The target is the flagellar protein FliJ from Eubacteriales.

Target sequence: MAFKFRLESILKLAEQKMKVAEGILARELRTLQAISKQKDLQAGLLTQALAGQKAACLNNPENLGIWQKYSQEQKEKLLELENEVQKQQVVVEEKKEKLLQCRIEVEKLKRLKEKKLRIYNWEELKKEQNIIDEIAQSSVGRNSNLS

Starting binder: SPEEREQMLEDLRLAEWFRRRLKKAIAEAKASDSSGPEEDKMLAADQDDLKAVEDEIAEIRAKL

The two are predicted to dock like this:
């Protein structure tokens, strides 16, 4: 194809930047997923610790202080993981915004390229029609000389 | 040709818009002290892109 887009190299660079931004977001989503799984497991541990504390209260009150301390430690670990999930959610939203900015850049360049291609194709069709019209005019002029 | 000039002005406006966004992205990356390999790669790509865009802007302006 003879069509050439002046900003093609800039478009290719913008597309590569968008792919890097996509990779960064995917990494941060995997990190969020991993921390969220750790948080869910810790929530289960806290549930088990509270069950043990209840059992000690009913059956072994001499162990209650140990179970209360253990339950508090598990609660503190869960709160820390909840905080880390919240922090990672902020990071994920920041990377989503960066990816959106990259997509806007690529979209603007693609739309300009598409416009230029439509103009190019229109001009090529116009040239083809002019050639057809010239052939028809030559045939008419030649035939009019046959008398 | 008026059509060619108008198309070159469109190219220039978009390239200048992109230059402004690249300068902003580079400034933000330097202020936040990028610490990951992917973030370093993004900054390096933005810097290379800025050079390419500035070269293209100069070329367009020379032909106008």
């Amino acid at each position: 194809m003879a069509f050439k887009f002046r900003l093609e190299s800039i478009l290719k660079l913008a597309e590569q930047k968008m792919k890097v931004a996509e990779g960064i977001l995917a990494r941060e989503l995997r990190t969020l997923q991993a921390i969220s799984k750790q948080k869910d497991l810790q929530a289960g541990l806290l549930t088990q610790a509270l069950a043990g504390q209840k059992a000690a209260c009913l059956n072994n009150p001499e162990n209650l202080g140990i179970w209360q301390k253990y339950s508090q430690e598990q609660k503190e670990k869960l709160l820390e993981l909840e905080n880390e999930v919240q922090k990672q959610q902020v990071v994920v939203e920041e990377k989503k915004e960066k990816l959106l900015q990259c997509r806007i850049e690529v979209e603007k360049l693609k739309r300009l390229k598409e416009k230029k291609l439509r103009i190019y194709n229109w001009e090529e069709l116009k040239k083809e029609q002019n050639i057809i019209d010239e052939i028809a005019q030559s045939s008419v002029g030649r035939n009019s000389n046959l008398s | 040709s008026p059509e060619e000039r108008e198309q070159m002005l469109e190219d220039l406006r978009l390239a200048e818009w992109f230059r402004r966004r690249l300068k902003k992205a580079i400034a933000e990356a330097k202020a936040s002290d990028s610490s990951g390999p992917e973030e370093d790669k993004m900054l390096a790509a933005d810097q290379d892109d800025l050079k390419a865009v500035e070269d293209e802007i100069a070329e367009i302006r020379a032909k106008l």

Every structure and binding outcome here is computed, and none comes from an experiment.

Problem: Binder D48, in helix 2, has no steady contact with the target. What does the replacement D48Q do?

Solution: The design is predicted to bind better and becomes the running best. Q48 has no steady partner either, so the contacts do not explain the gain.

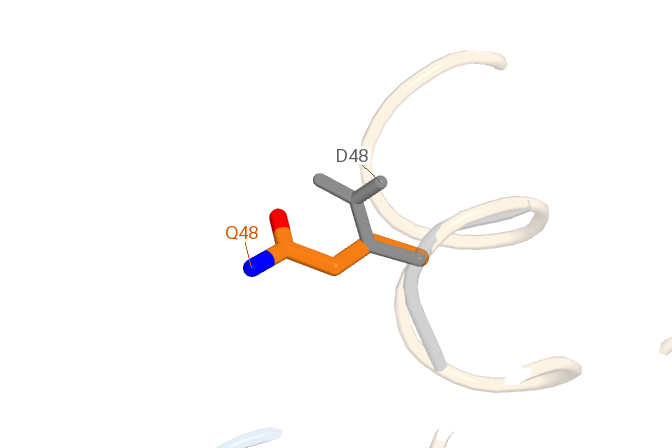
D48Q, with the old side chain gray and the new one orange; target residues are blue in close-ups, but none is near enough to appear here. Dashes in these pictures mark polar contacts in a single prediction; the text goes by what most predictions agree on, which may be fewer bonds.

Problem: Binder L14, in helix 1, rests against target L7, K108, L109 and L112. How does L14F fare?

Solution: The replacement is predicted to be neutral, and L14 stays. Phenylalanine keeps target K108 and L112 but loses L7 and L109, and binder Q7 stops packing against target K116. The larger ring seems to offer no better fit.

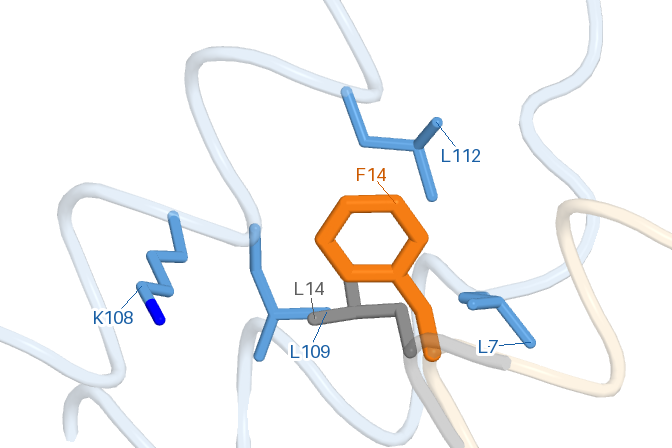
L14F among target L7, K108, L109 and L112.

Problem: Binder F18, in helix 1, touches target I10 and E105. What follows from F18M?

Solution: Predicted binding is far weaker, so F18 stays. The binder cannot be placed reliably, leaving no contacts to explain the loss. Being hydrophobic is apparently not enough here.

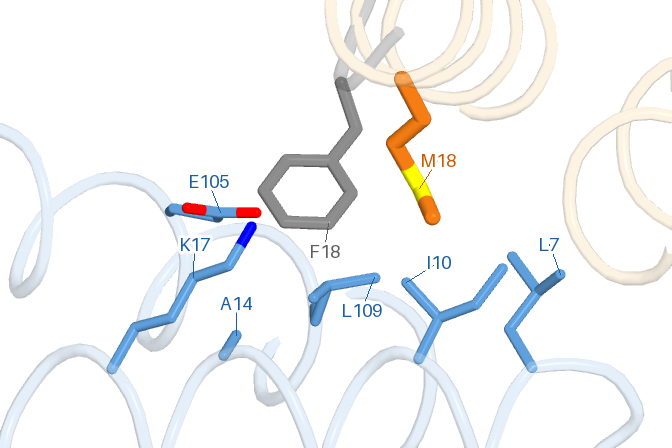
F18M with nearby target residues, including I10, E105 and L109.

Problem: What if the same ring, beside target I10 and E105, is enlarged by F18W?

Solution: This design is predicted to bind far worse and is dropped. The binder sits differently, with W18 against target I10, L13, A14 and L109. Tryptophan may be too bulky for the original arrangement.

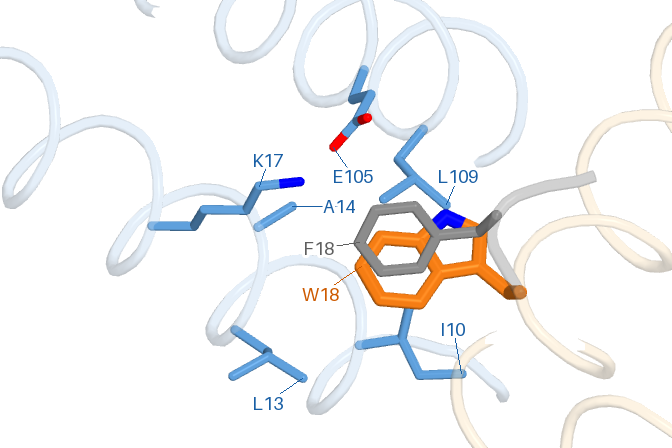
F18W with target residues including I10, L13, A14 and L109.

Problem: Binder V53, in helix 2, packs against target I10. What is the effect of V53M?

Solution: It is predicted to destabilize the complex greatly, and V53 stays. No dependable binding arrangement emerges. A long side chain may not fit where compact valine meets the target helix.

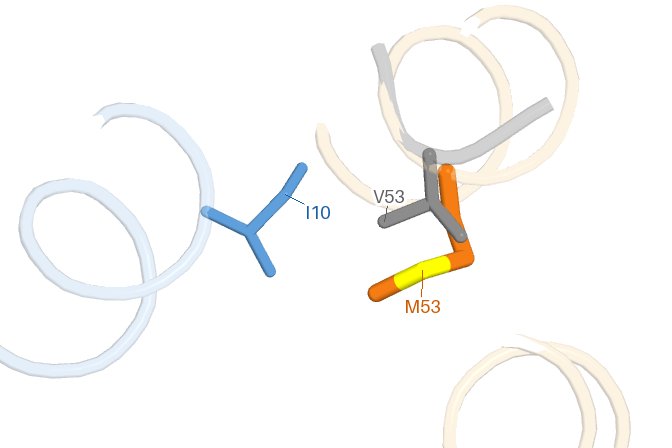
V53M beside target I10.

Problem: Binder D11, in helix 1, touches target R6 and L7 and forms salt bridges with R6 and K116. How does D11W compare?

Solution: Predicted binding is much weaker, and the replacement is discarded. The binder's placement becomes uncertain. Tryptophan removes the charge that pairs with these basic residues and adds bulk, and either change could matter.

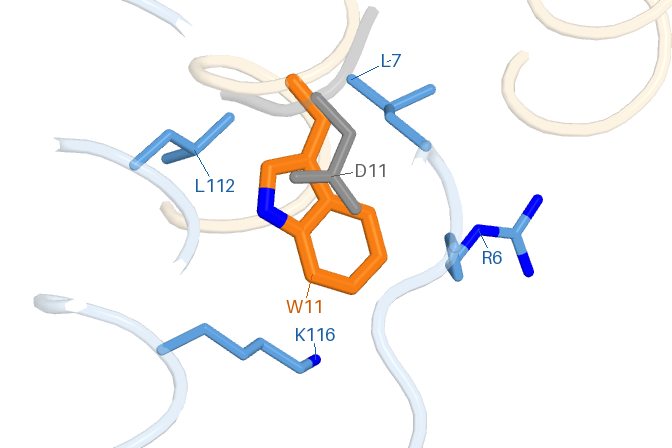
D11W with target R6, L7, L112 and K116.

Problem: Binder E10, in helix 1, lies against target L112 and K115 and pairs with the charges of K115 and K116. What does E10F do?

Solution: It is predicted to impair binding severely, so E10 stays. The modelled complex is too uncertain to give contacts. A ring could in principle pack against leucine, but probably cannot make up for the salt bridges.

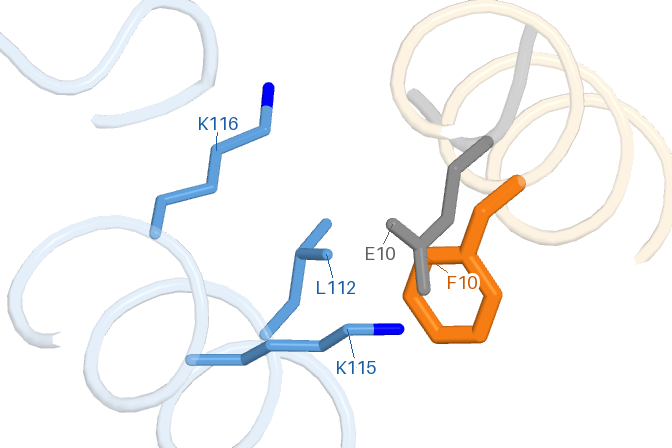
E10F with target L112, K115 and K116.

Problem: Back at binder D11, the charge partner of target R6 and K116, what happens with D11S?

Solution: The design is predicted to bind far worse, and D11 stays. The binder shifts, and S11 only grazes target L112, K115, K116 and I119. Since small serine and large tryptophan both fare badly, the lost negative charge is the likely common cause.

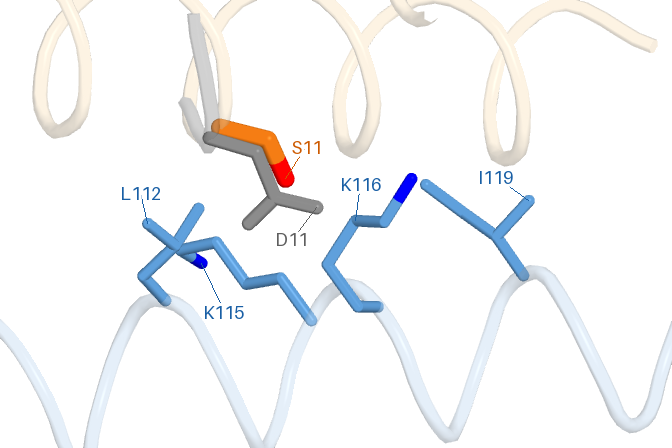
D11S, with the old binder laid onto the new pose, near target L112, K115, K116 and I119.

Problem: Binder V53 contacts target I10. How does V53L fare?

Solution: It is predicted to be strongly deleterious and is not kept. No trustworthy placement is found. Leucine and methionine both reach farther than valine, which suggests that space here is tight.

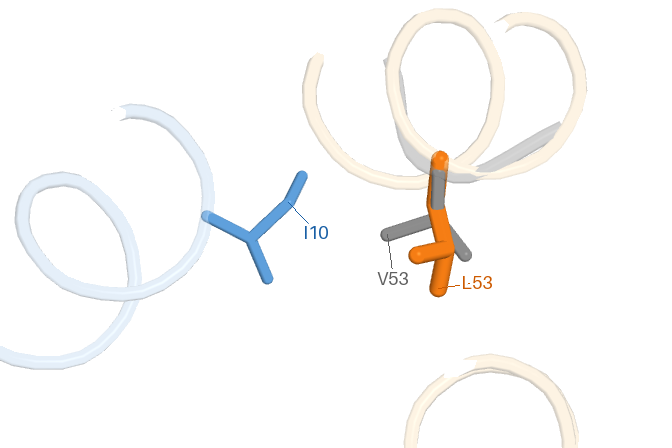
V53L beside target I10.

Problem: Binder I60, late in helix 2, leans on R6 in a target loop. What follows from I60Q?

Solution: Predicted binding is far weaker, so I60 stays. The binder has no well-defined position on the target. Isoleucine may give the arginine's hydrocarbon stem a nonpolar surface that glutamine cannot supply.

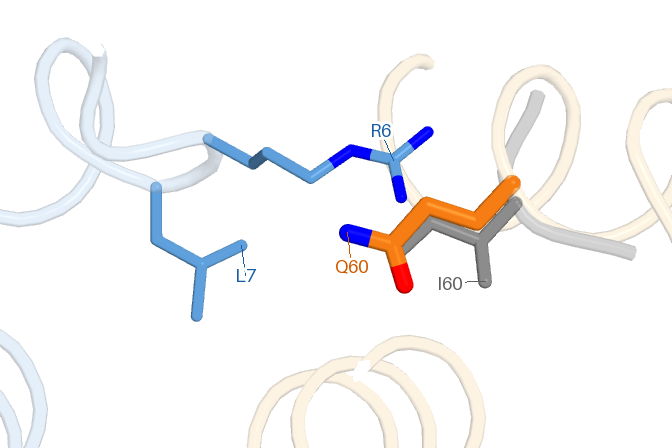
I60Q with target R6 and L7.

Problem: Binder R21, in helix 1, hydrogen-bonds to target Q101 and meets E105 through packing and a salt bridge. Binder K63, in helix 2, sits near the similarly charged target R6. What do R21N and K63E do together?

Solution: The pair is predicted to improve binding, and both enter the running best. N21 touches and hydrogen-bonds to target E105, while E63 forms a salt bridge with target R6. That arginine also gains a bridge to binder E56 and loses the one to D11. Binder F18 gains target A14, and binder Q7 stops packing against target K116. Turning repulsion into attraction plausibly helps, but neither replacement is tested alone.

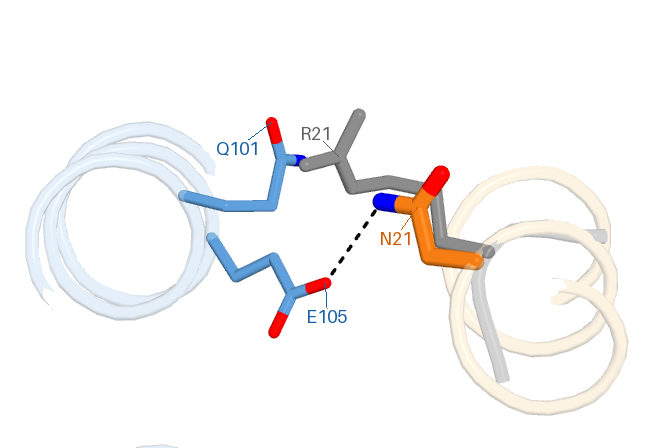
R21N with target Q101 and E105.

Problem: Binder D46, in helix 2, forms a salt bridge with target K17. What is the effect of D46W?

Solution: It is predicted to destabilize the complex greatly, and D46 stays. The binder docks differently, with W46 against target I10, A14 and E105. The lost charge pair, the added bulk or both may be responsible.

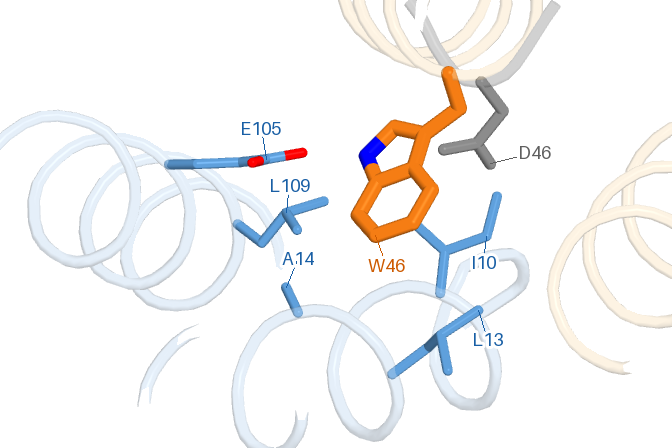
D46W, with the old binder laid onto the new pose, near target residues including I10, A14 and E105.

Problem: Binder F18 now touches target I10, A14 and E105. How does F18N compare?

Solution: Predicted binding is about the same, so the running best is unchanged. N18 only brushes target I10, E105 and L109. Binder L14 loses target L7, and binder N21 loses target E105. New contacts may compensate: binder D11 and D46 form salt bridges with target R6 and K98 respectively, and binder A45 meets target K17.

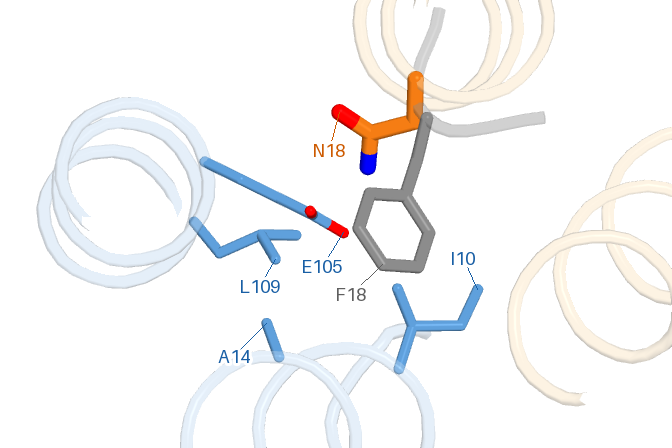
F18N with target I10, A14, E105 and L109.

Problem: With binder F18 still against target I10, A14 and E105, what does F18L do?

Solution: It is predicted to be beneficial and joins the running best. L18 packs against target E105 and L109. Binder Q7 trades target I119 for K116, and binder K41 and M42 gain target V20 and I24 respectively. Binder L14 loses target L7, and binder N21 loses its hydrogen bond to target E105.

Leucine's compact, branched shape may let the helices settle better. The contacts do not explain why methionine fares so much worse, though that design lacks R21N and K63E.

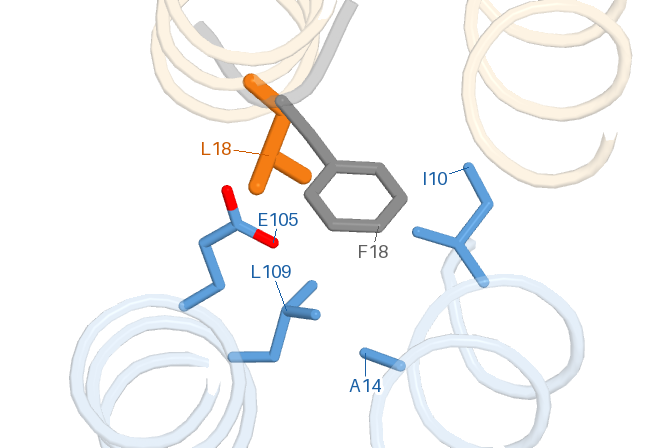
F18L with target I10, A14, E105 and L109.

Problem: In binder helix 2, Q48 and D49 now both touch target L13. D49 also packs and forms a salt bridge with target K17, close to the negative target E105. What follows from Q48K with D49E?

Solution: Together they are predicted to be neutral, and neither is kept. K48 still touches target L13. E49 packs against target A14 instead, keeping the K17 bridge and staying near E105. The preserved charge pattern at position 49 may explain this, although opposing effects could also cancel.

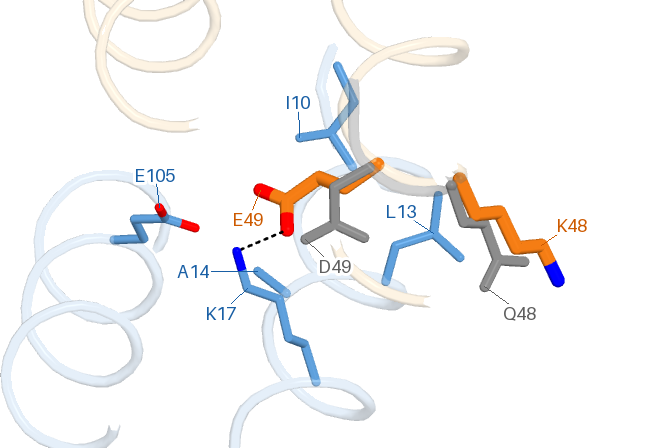
Q48K and D49E with target I10, L13, A14, K17 and E105.

Problem: Binder E38, early in helix 2, rests on target I24 and R27 and forms a salt bridge with R27, near the negative target E28. How does E38V fare?

Solution: The design is predicted to bind far worse, so E38 stays. The binder adopts another position, where V38 has no steady partner. Glutamate's reach and salt bridge probably outweigh any repulsion from target E28.

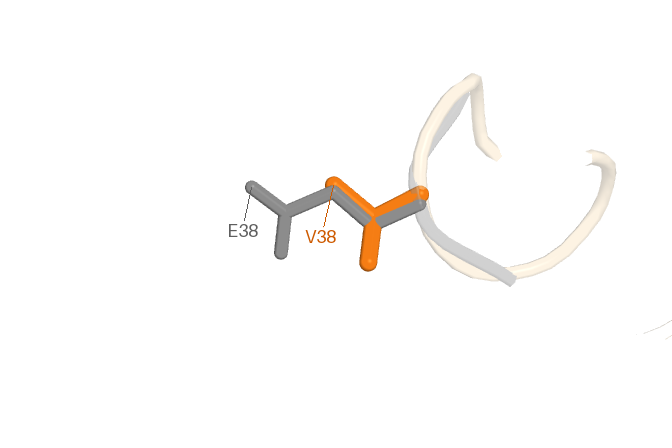
E38V, with the old binder laid onto the new pose and no target residue near enough to draw.

The best design overall carries D48Q, R21N, K63E and F18L, and is predicted to bind far better than the starting binder.

Final binder: SPEEREQMLEDLRLAEWLRRNLKKAIAEAKASDSSGPEEDKMLAADQQDLKAVEDEIAEIRAEL

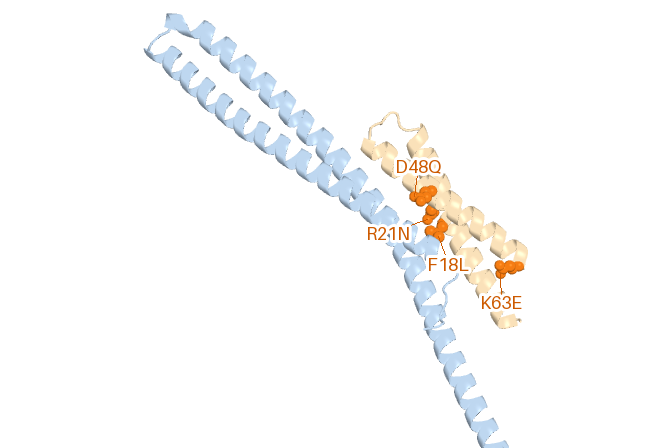
The final complex, with the target pale blue, the binder pale orange and the side chains that differ from the start as orange spheres.

The predictions favor a binder that meets FliJ's basic residues with acidic side chains. In helix 1, binder E10 pairs with target K115, and binder D11 with target R6 and K116. In helix 2, binder E38 pairs with target R27, and binder D46 with target K17 and K98. Binder E56 and E63 add bridges to target R6, though E63 is tested only alongside N21.

They also favor modestly sized nonpolar side chains: leucines at binder positions 14 and 18 against the target helix bearing L109, valine at 53 against target I10, and isoleucine at 60 against target R6. At binder position 48, glutamine is preferred to aspartate.

The binder changes they disfavor are trading the acids at 10, 11, 38 or 46 for the uncharged residues tried, lengthening V53, putting polar glutamine at 60, and placing methionine or tryptophan at 18.